How does a small helical protein hold on to a surface made largely of loops and crowded with carboxylates? Acidic side chains and exposed backbone are already well served by water, and the nonpolar groups lie scattered among them. That is the problem posed by our target, an SbsA Ig-like domain-containing protein from a Poribacteria bacterium.

Here is the target sequence: MVPPDHTSPEITGGTVFDGEEDVDPEVINGGGVIEITFSEEVSGNIALQTEGGDDVGWIGKVEGTKGTLELVKGKEIGNETTYVIKGRVADAAGNKTDVSITFTTKGKE

And here is our starting design, an 87-residue minibinder: SEAERDARFARRLARIAREMGEALLRVHLRRNGGRLAARDVEALVAEFLRTFEINIQIYGPRRRALARRLAPEFVRRYRAWLRARVQ

Predicted complex (target, then binder):
Amino acid sequence: MVPPDHTSPEITGGTVFDGEEDVDPEVINGGGVIEITFSEEVSGNIALQTEGGDDVGWIGKVEGTKGTLELVKGKEIGNETTYVIKGRVADAAGNKTDVSITFTTKGKE
Amino acid sequence: SEAERDARFARRLARIAREMGEALLRVHLRRNGGRLAARDVEALVAEFLRTFEINIQIYGPRRRALARRLAPEFVRRYRAWLRARVQ
């Protein structure tokens, strides 16, 4: 085996990008899934947290090049609230990336 | 005012679009020996626009419409930025 490189996985797409504000919680809750696209196949874990680190309770999975957080009934996100998608993923070579995507939802109305 | 909130939104979206495009190029360079060929520019632009369209779905209809009005300028900037980096 010859390692191809030593670069960590990158986030190349997804439902929300780090630093987004005025996110409509009704759109997110209505879709029921937050996705993250990675530059390569990864393994690991992700969770949806409040800014203070409390788990919101969506179900996180990492498979292939995708991470998903699926809404659990009763765990809807709210308005005027900052959330963090938090996790750690690794490629097959063991290069790791901490996932930290912060977004803030808009006010009501 | 609404105009001020729209301007702030537009600036934030421009930053996000720039960062999105930068990440796409970094990945492309890693896959291609650190090189960007002229023939790959339009493929990256297409991927940039597709990624942007997916992302803006998180906004309500008014903000999505504003984002779509801004998209041609973001695409023009990204294409030009890529062309300056062709080897």

Every structure and every effect on binding that follows comes from computation, and none from measurement. Each candidate is made from the current lead, the best design so far, and compared with it.

We begin with R63H, in the binder's third helix, which is predicted to disfavor binding. Arg63 forms a salt bridge with the target's Asp22, and with histidine there the binder cannot be placed reliably. Histidine is shorter and mostly uncharged, so it probably cannot keep that pairing.

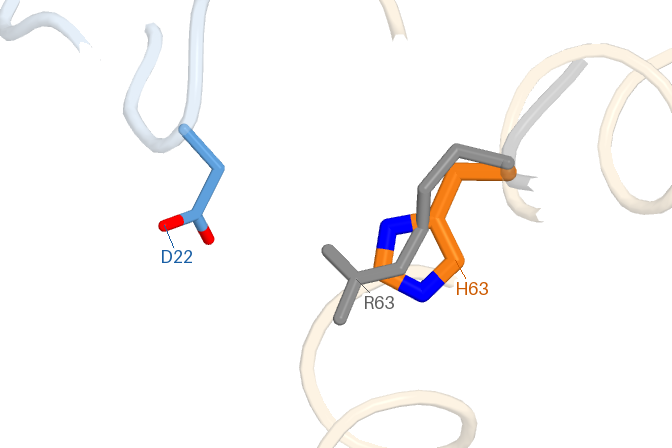
R63H beside the target's Asp22, with the old side chain gray, the new one orange and target residues blue. The close-ups each come from a single predicted structure, whose polar contacts are dashed; the text counts only contacts that most of the models share.

The computed effect of I16L together with R76A is negative. Ile16, in the binder's first helix, rests against the target's Phe17 and Glu20, while the binder's Arg76, in the third, has no lasting partner across the interface. No convincing complex emerges, and this pair alone cannot tell us which replacement matters.

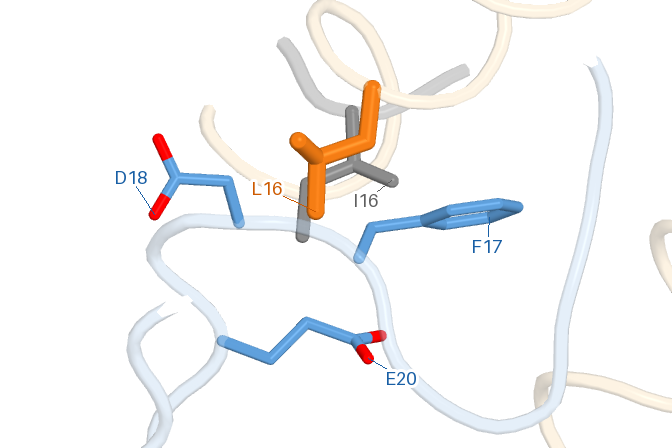
I16L near the target's Phe17, Asp18 and Glu20.

Our model suggests that M20Q, in the first helix, hinders recognition of the target. The methionine lies against the target's Phe17, whereas the glutamine candidate finds no well-defined position. A polar amide is plausibly a poorer neighbor for an aromatic ring than a thioether is.

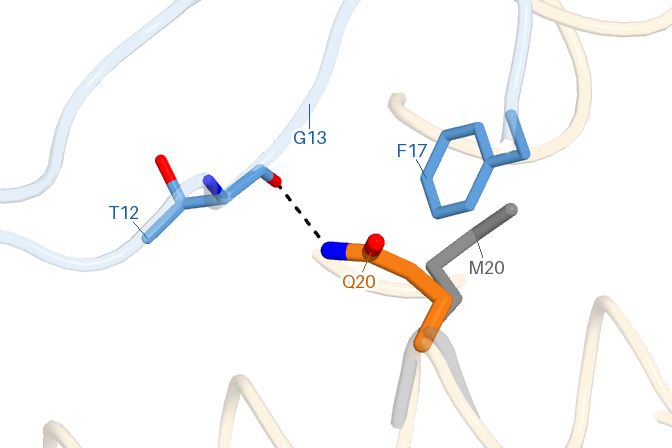
M20Q with the target's Thr12, Gly13 and Phe17.

With I16L alone, predicted binding appears diminished. The bound arrangement again becomes uncertain, so this replacement does harm even without R76A. Leucine is about as hydrophobic as isoleucine but branches farther from the backbone, which suggests that shape matters beside the target's Phe17 and Glu20.

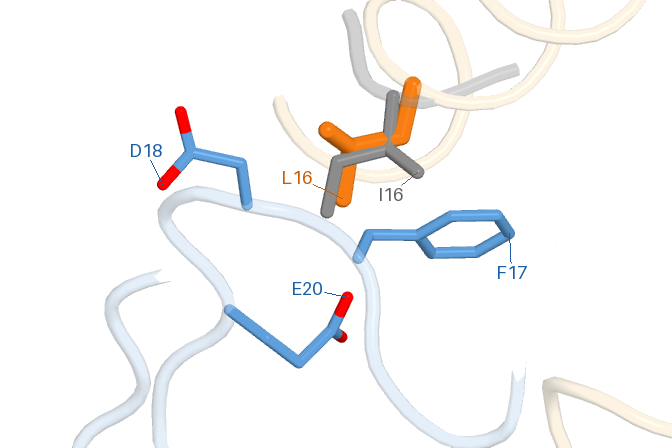
I16L on its own, with the target's Phe17, Asp18 and Glu20.

Predicted affinity for the candidate combining I16Q and R30K goes down. Both sit in the first helix, where the binder's Arg30 touches the target's Thr7 and pairs with its Glu10. Making position 16 polar may be the trouble, but we have no dependable complex and cannot separate the effects.

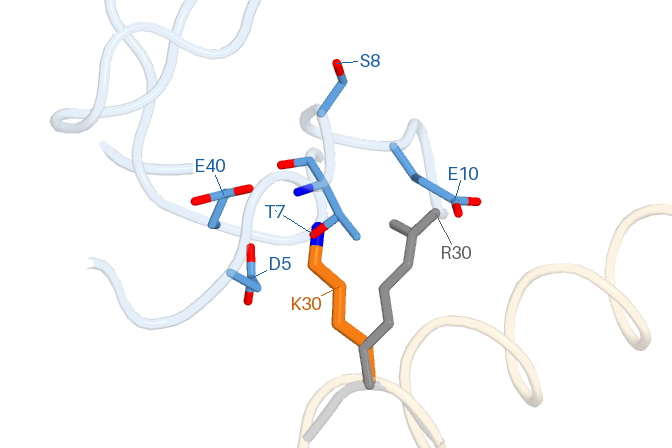
R30K overlaid on the earlier design's pose, near the target's Thr7, Ser8 and Glu10.

T51M and I58W, in the second helix, are together expected to disfavor binding. The binder's Thr51 only grazes the target, but its Ile58 nestles among the target's Thr15, Val16, Glu20, Val23 and Ile28, with a backbone-to-backbone hydrogen bond to Asp24. The candidate's placement is unresolved. Tryptophan may be too bulky for that niche, though the methionine could contribute.

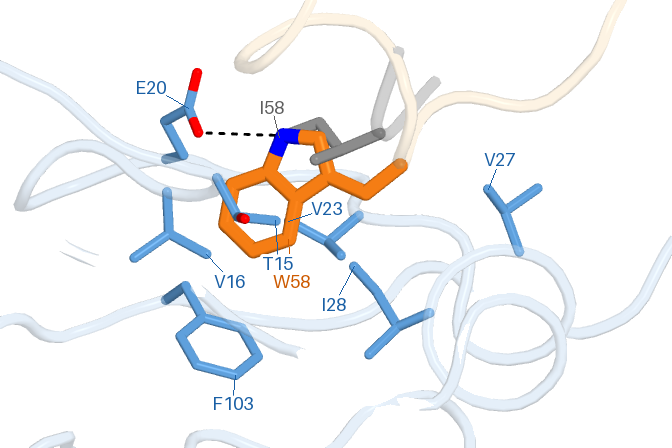
I58W among the target's Thr15, Val16, Glu20, Val23 and Ile28.

The modelled effect of T51Q on binding is positive. Where threonine only brushes the target's Thr12, Gly13 and Phe17, glutamine settles against Gly13. Glycine leaves the strand's backbone accessible, and a longer polar side chain seems suited to reaching it. This candidate replaces the starting design as the current lead.

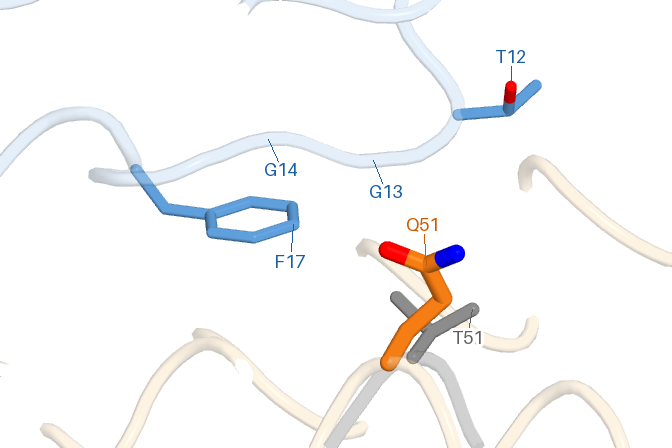
T51Q beside the target's Thr12, Gly13, Gly14 and Phe17.

The calculations suggest that A17I with A46G, in the first and second helices respectively, enhances recognition. Neither position holds a steady contact with the target, before or after. Elsewhere, the binder's Leu24 now meets the target's Thr12, and the binder's Tyr59 regains contact with the target's Asp22. The helices may settle differently, but direct contacts do not explain the gain. Both replacements join T51Q in the current lead.

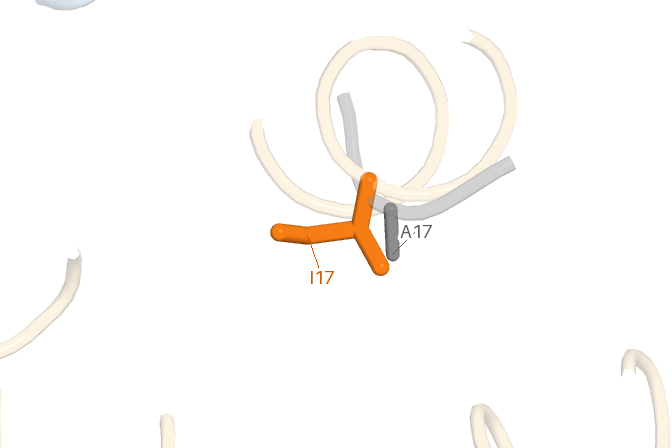
A17I, with no target residue near enough to draw.

In the presence of R31K and N55K, modelled binding appears greatly diminished. Arg31, in the binder's first helix, hydrogen bonds to the backbone of the target's Ser39, which the shorter lysine scarcely reaches. At position 55, in the second helix, a hydrogen bond to the target's Glu20 becomes a salt bridge. The contacts just gained by the binder's Leu24 and Tyr59 disappear, and either replacement could be responsible.

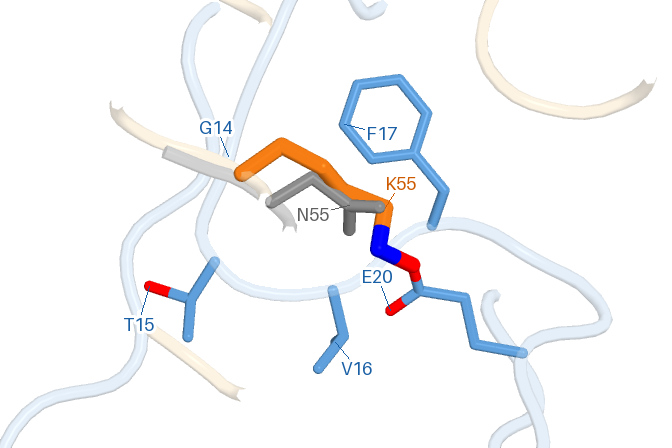
N55K near the target's Thr15, Phe17 and Glu20.

Predicted affinity for the candidate with I16Y and R31K falls sharply. The tyrosine keeps contact with the target's Phe17 but loses Glu20, and the lysine again gives up the bond to the target's Ser39. The binder's Gln51 and Asn55 gain contacts, yet its Met20 leaves Phe17, and its Ile58 loses the target's Val16 and Asp24. Perhaps the larger ring shifts the interface, though its role is not isolated.

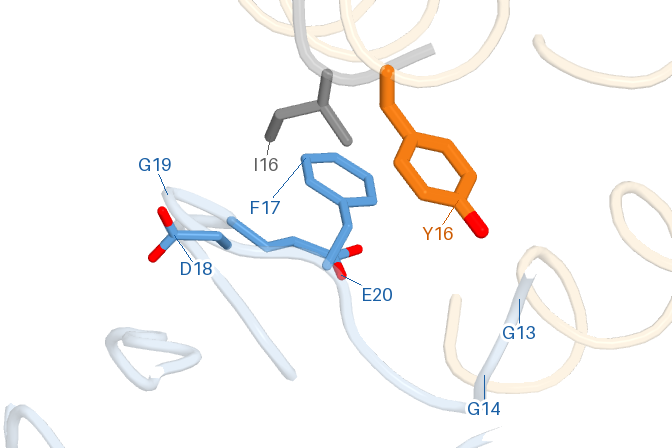
I16Y with the target's Phe17, Asp18, Gly19 and Glu20.

Q51K together with I58L is predicted to disfavor binding strongly. This pair alters both the glutamine lying on the target's Gly13 and the isoleucine seated by the target's Val16, Val23 and Ile28. No trustworthy complex results. The niche may prefer isoleucine's branching, or the strand may accommodate lysine poorly.

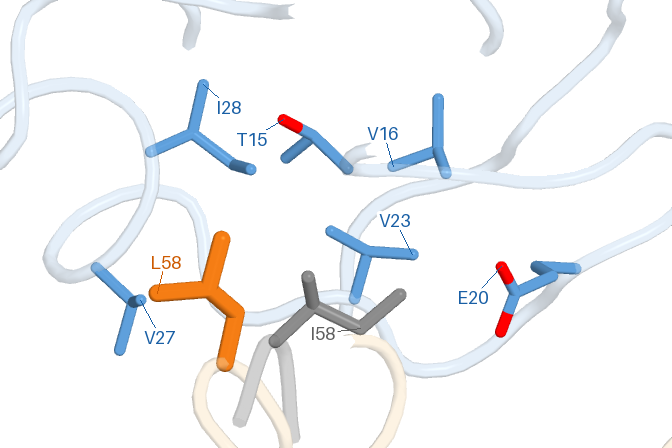
I58L overlaid on the earlier design's pose, among the target's Thr15, Val16, Val23 and Ile28.

The computed effect of N55K alone is strongly negative. Lysine still touches the target's Phe17 and turns asparagine's hydrogen bond with Glu20 into a salt bridge, which sounds attractive on an acidic surface. However, the binder's Leu24 and Tyr59 lose their packing against the target's Thr12 and Asp22. Accommodating the longer, charged chain seems to cost more than the pairing returns.

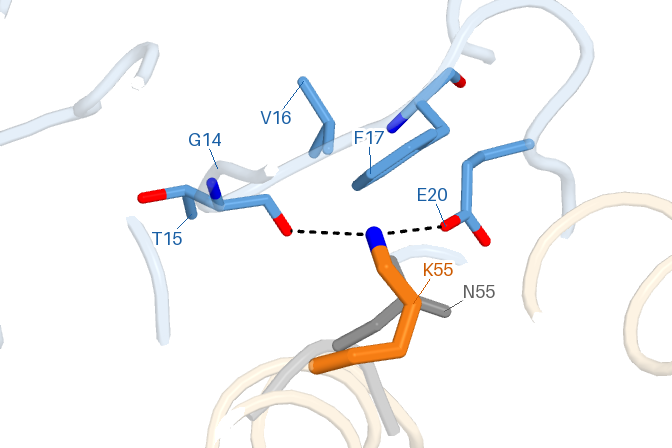
N55K on its own, beside the target's Thr15, Phe17 and Glu20.

Our model suggests that R30K with Y59F greatly enhances recognition. The binder's Lys30 keeps the contact with the target's Thr7 and the salt bridge to Glu10, while trading a hydrogen bond to Thr7 for one to the backbone of Ser8. In the loop after the binder's second helix, Phe59 stays against the target's Asp22 but lacks tyrosine's hydrogen bond to Glu20. The binder's Asn55 also recovers a bond to the backbone of the target's Thr15.

Removing the hydroxyl may let that region sit more comfortably, although we cannot divide the credit. Both replacements pass into the current lead.

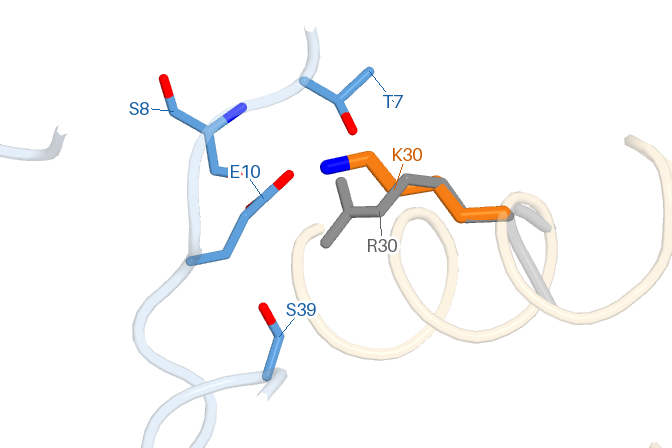
R30K with the target's Thr7, Ser8, Glu10 and Ser39.

With F59H, predicted binding appears much diminished. Histidine restores a hydrogen bond to the target's Glu20 but no longer lies against Asp22. Farther away, the binder's Leu24 leaves the target's Thr12, and its Lys30 loses the target's Thr7 and Glu10. Packing by this ring appears to be worth more than a polar bond.

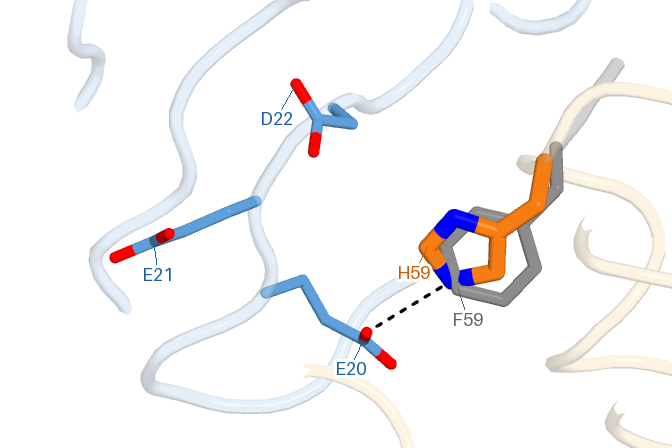
F59H beside the target's Glu20, Glu21 and Asp22.

When N55K is made in this newer lead, predicted affinity drops steeply. Asparagine here bonds to both the backbone of the target's Thr15 and its Glu20, and with lysine the binder has no clear bound orientation. A compact amide probably offers a geometry that lysine cannot reproduce.

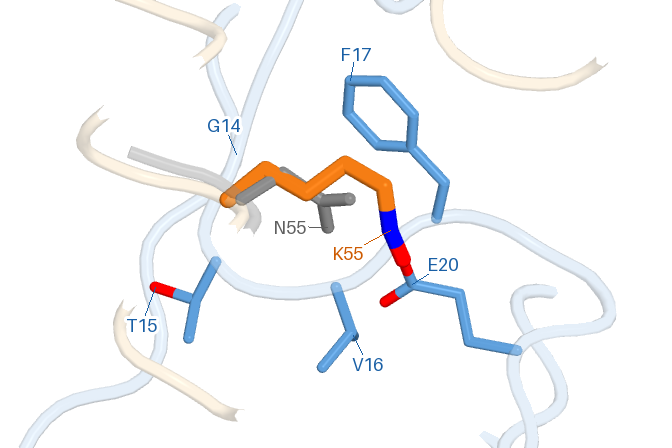
N55K along the target's stretch from Gly14 to Phe17, with Glu20.

Combining N55K with Q57T is expected to disfavor binding heavily. Gln57, in the binder's second helix, merely skims the target's Val27, and the candidate yields no reliable complex. Changing this marginal neighbor evidently does not make up for losing the asparagine.

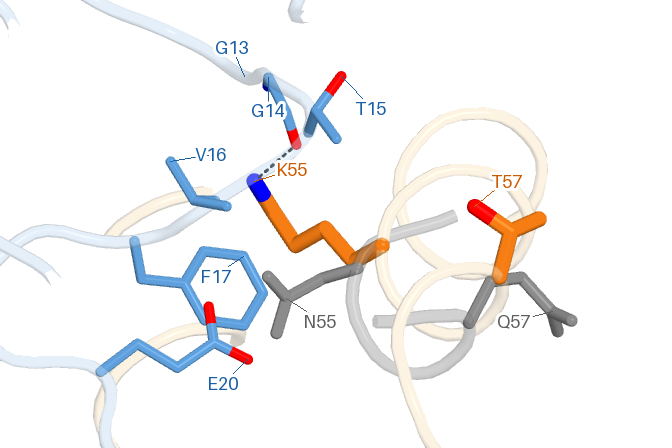
N55K and Q57T, with the target's Thr15, Phe17 and Glu20.

The predicted effect of I16Y with K30R is strongly negative. The isoleucine against the target's Phe17 and Glu20 and the lysine bonded to its Ser8 are both exchanged, and the binder's placement becomes doubtful. Tyrosine at position 16 has now fared badly with different partners, which makes it a suspect without clearing the arginine.

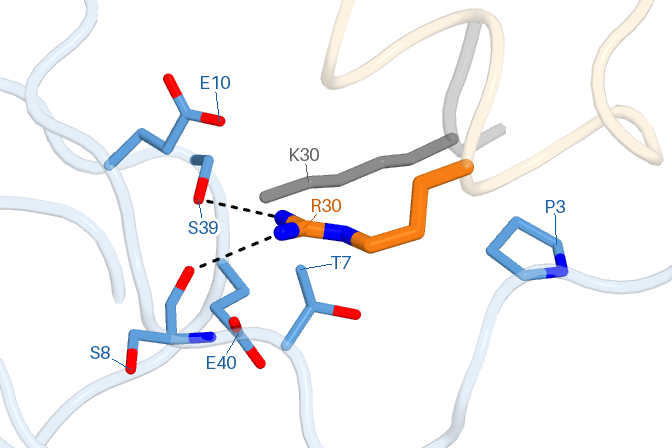
K30R near the target's Thr7, Ser8 and Glu10.

In the presence of N55K and F59Y, computed binding appears far weaker. Both new side chains engage the target's Glu20, and the lysine touches Phe17, but the bond to Thr15 and the packing against Asp22 are gone. The binder's Gln51 and Leu24 also let go of the target's strand from Thr12 to Gly14. A new salt bridge from the binder's Arg8 to the target's Glu21 apparently cannot compensate.

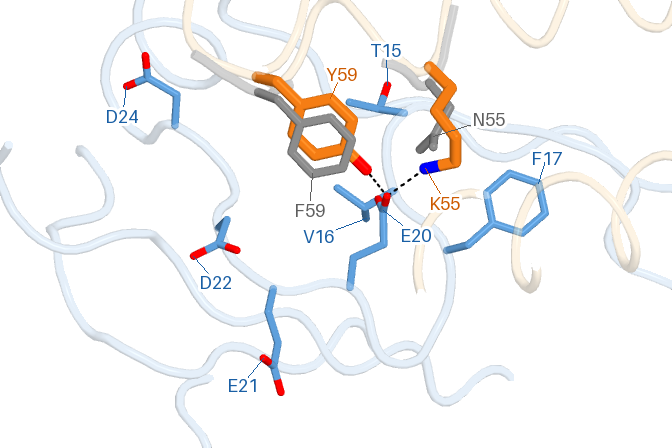
N55K and F59Y, with the target's Thr15, Phe17, Glu20 and Asp22.

Predicted affinity for the A23I candidate stays about the same. In the first helix, alanine hardly reaches the target's Glu10, Ile11 and Thr12, while isoleucine presses against Glu10 and Thr12. Meanwhile, the binder's Leu24 and Gln51 lose their packing against the target's Thr12 and Gly13. The gains and losses may cancel, and we keep the current lead.

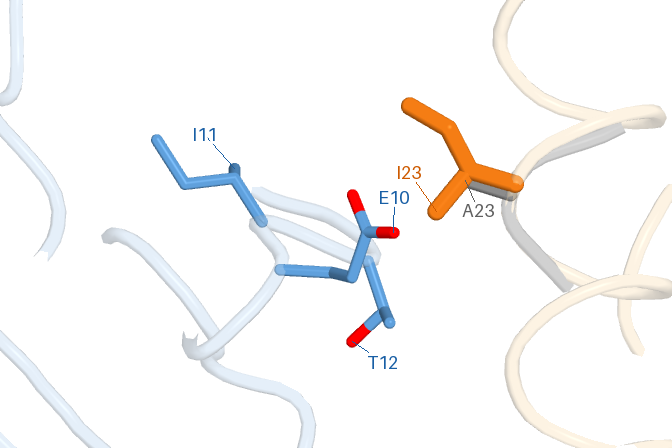
A23I beside the target's Glu10, Ile11 and Thr12.

The best design overall therefore carries A17I, R30K, A46G, T51Q and Y59F. It has a confidently modelled interface and is predicted to bind far better than the starting design.

Here is its sequence: SEAERDARFARRLARIIREMGEALLRVHLKRNGGRLAARDVEALVGEFLRQFEINIQIFGPRRRALARRLAPEFVRRYRAWLRARVQ

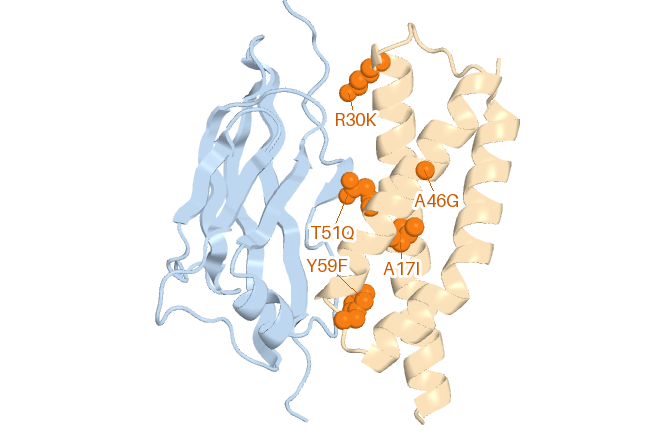
The whole final complex, with the target pale blue, the binder pale orange and side chains that differ from the start as orange spheres.

So what does this target want from a binder? The predictions favor a closely fitted nonpolar center, with the binder's Ile16 and Met20 against the target's Phe17 and the binder's Ile58 among the target's Val16, Val23 and Ile28. The binder's Leu24, Val27 and Phe59 extend that packing to the target's Thr12, Ser39 and Asp22, respectively. Neutral amides suit the exposed backbone, with glutamine at binder position 51 reaching the target's Gly13 and Gly14, and asparagine at 55 reaching Thr15 as well as Glu20.

Positive charge is favored around that center. The binder's Arg12 pairs with the target's Glu21 and Asp22, its Arg26 and Lys30 pair with the target's Glu10, and its Arg31 bonds to the backbone of the target's Ser39. The binder's Arg63 and the pair of Ile17 and Gly46 also look worth keeping, although none is a steady contact in the final complex.

The predictions argue against leucine at binder position 16, glutamine at 20 and histidine at 59 or 63, and, less directly, against replacing the binder's Ile58 or Arg31. Most consistently, they reject lysine at 55: even on a surface this acidic, an added salt bridge seems a poor trade for a side chain that fits.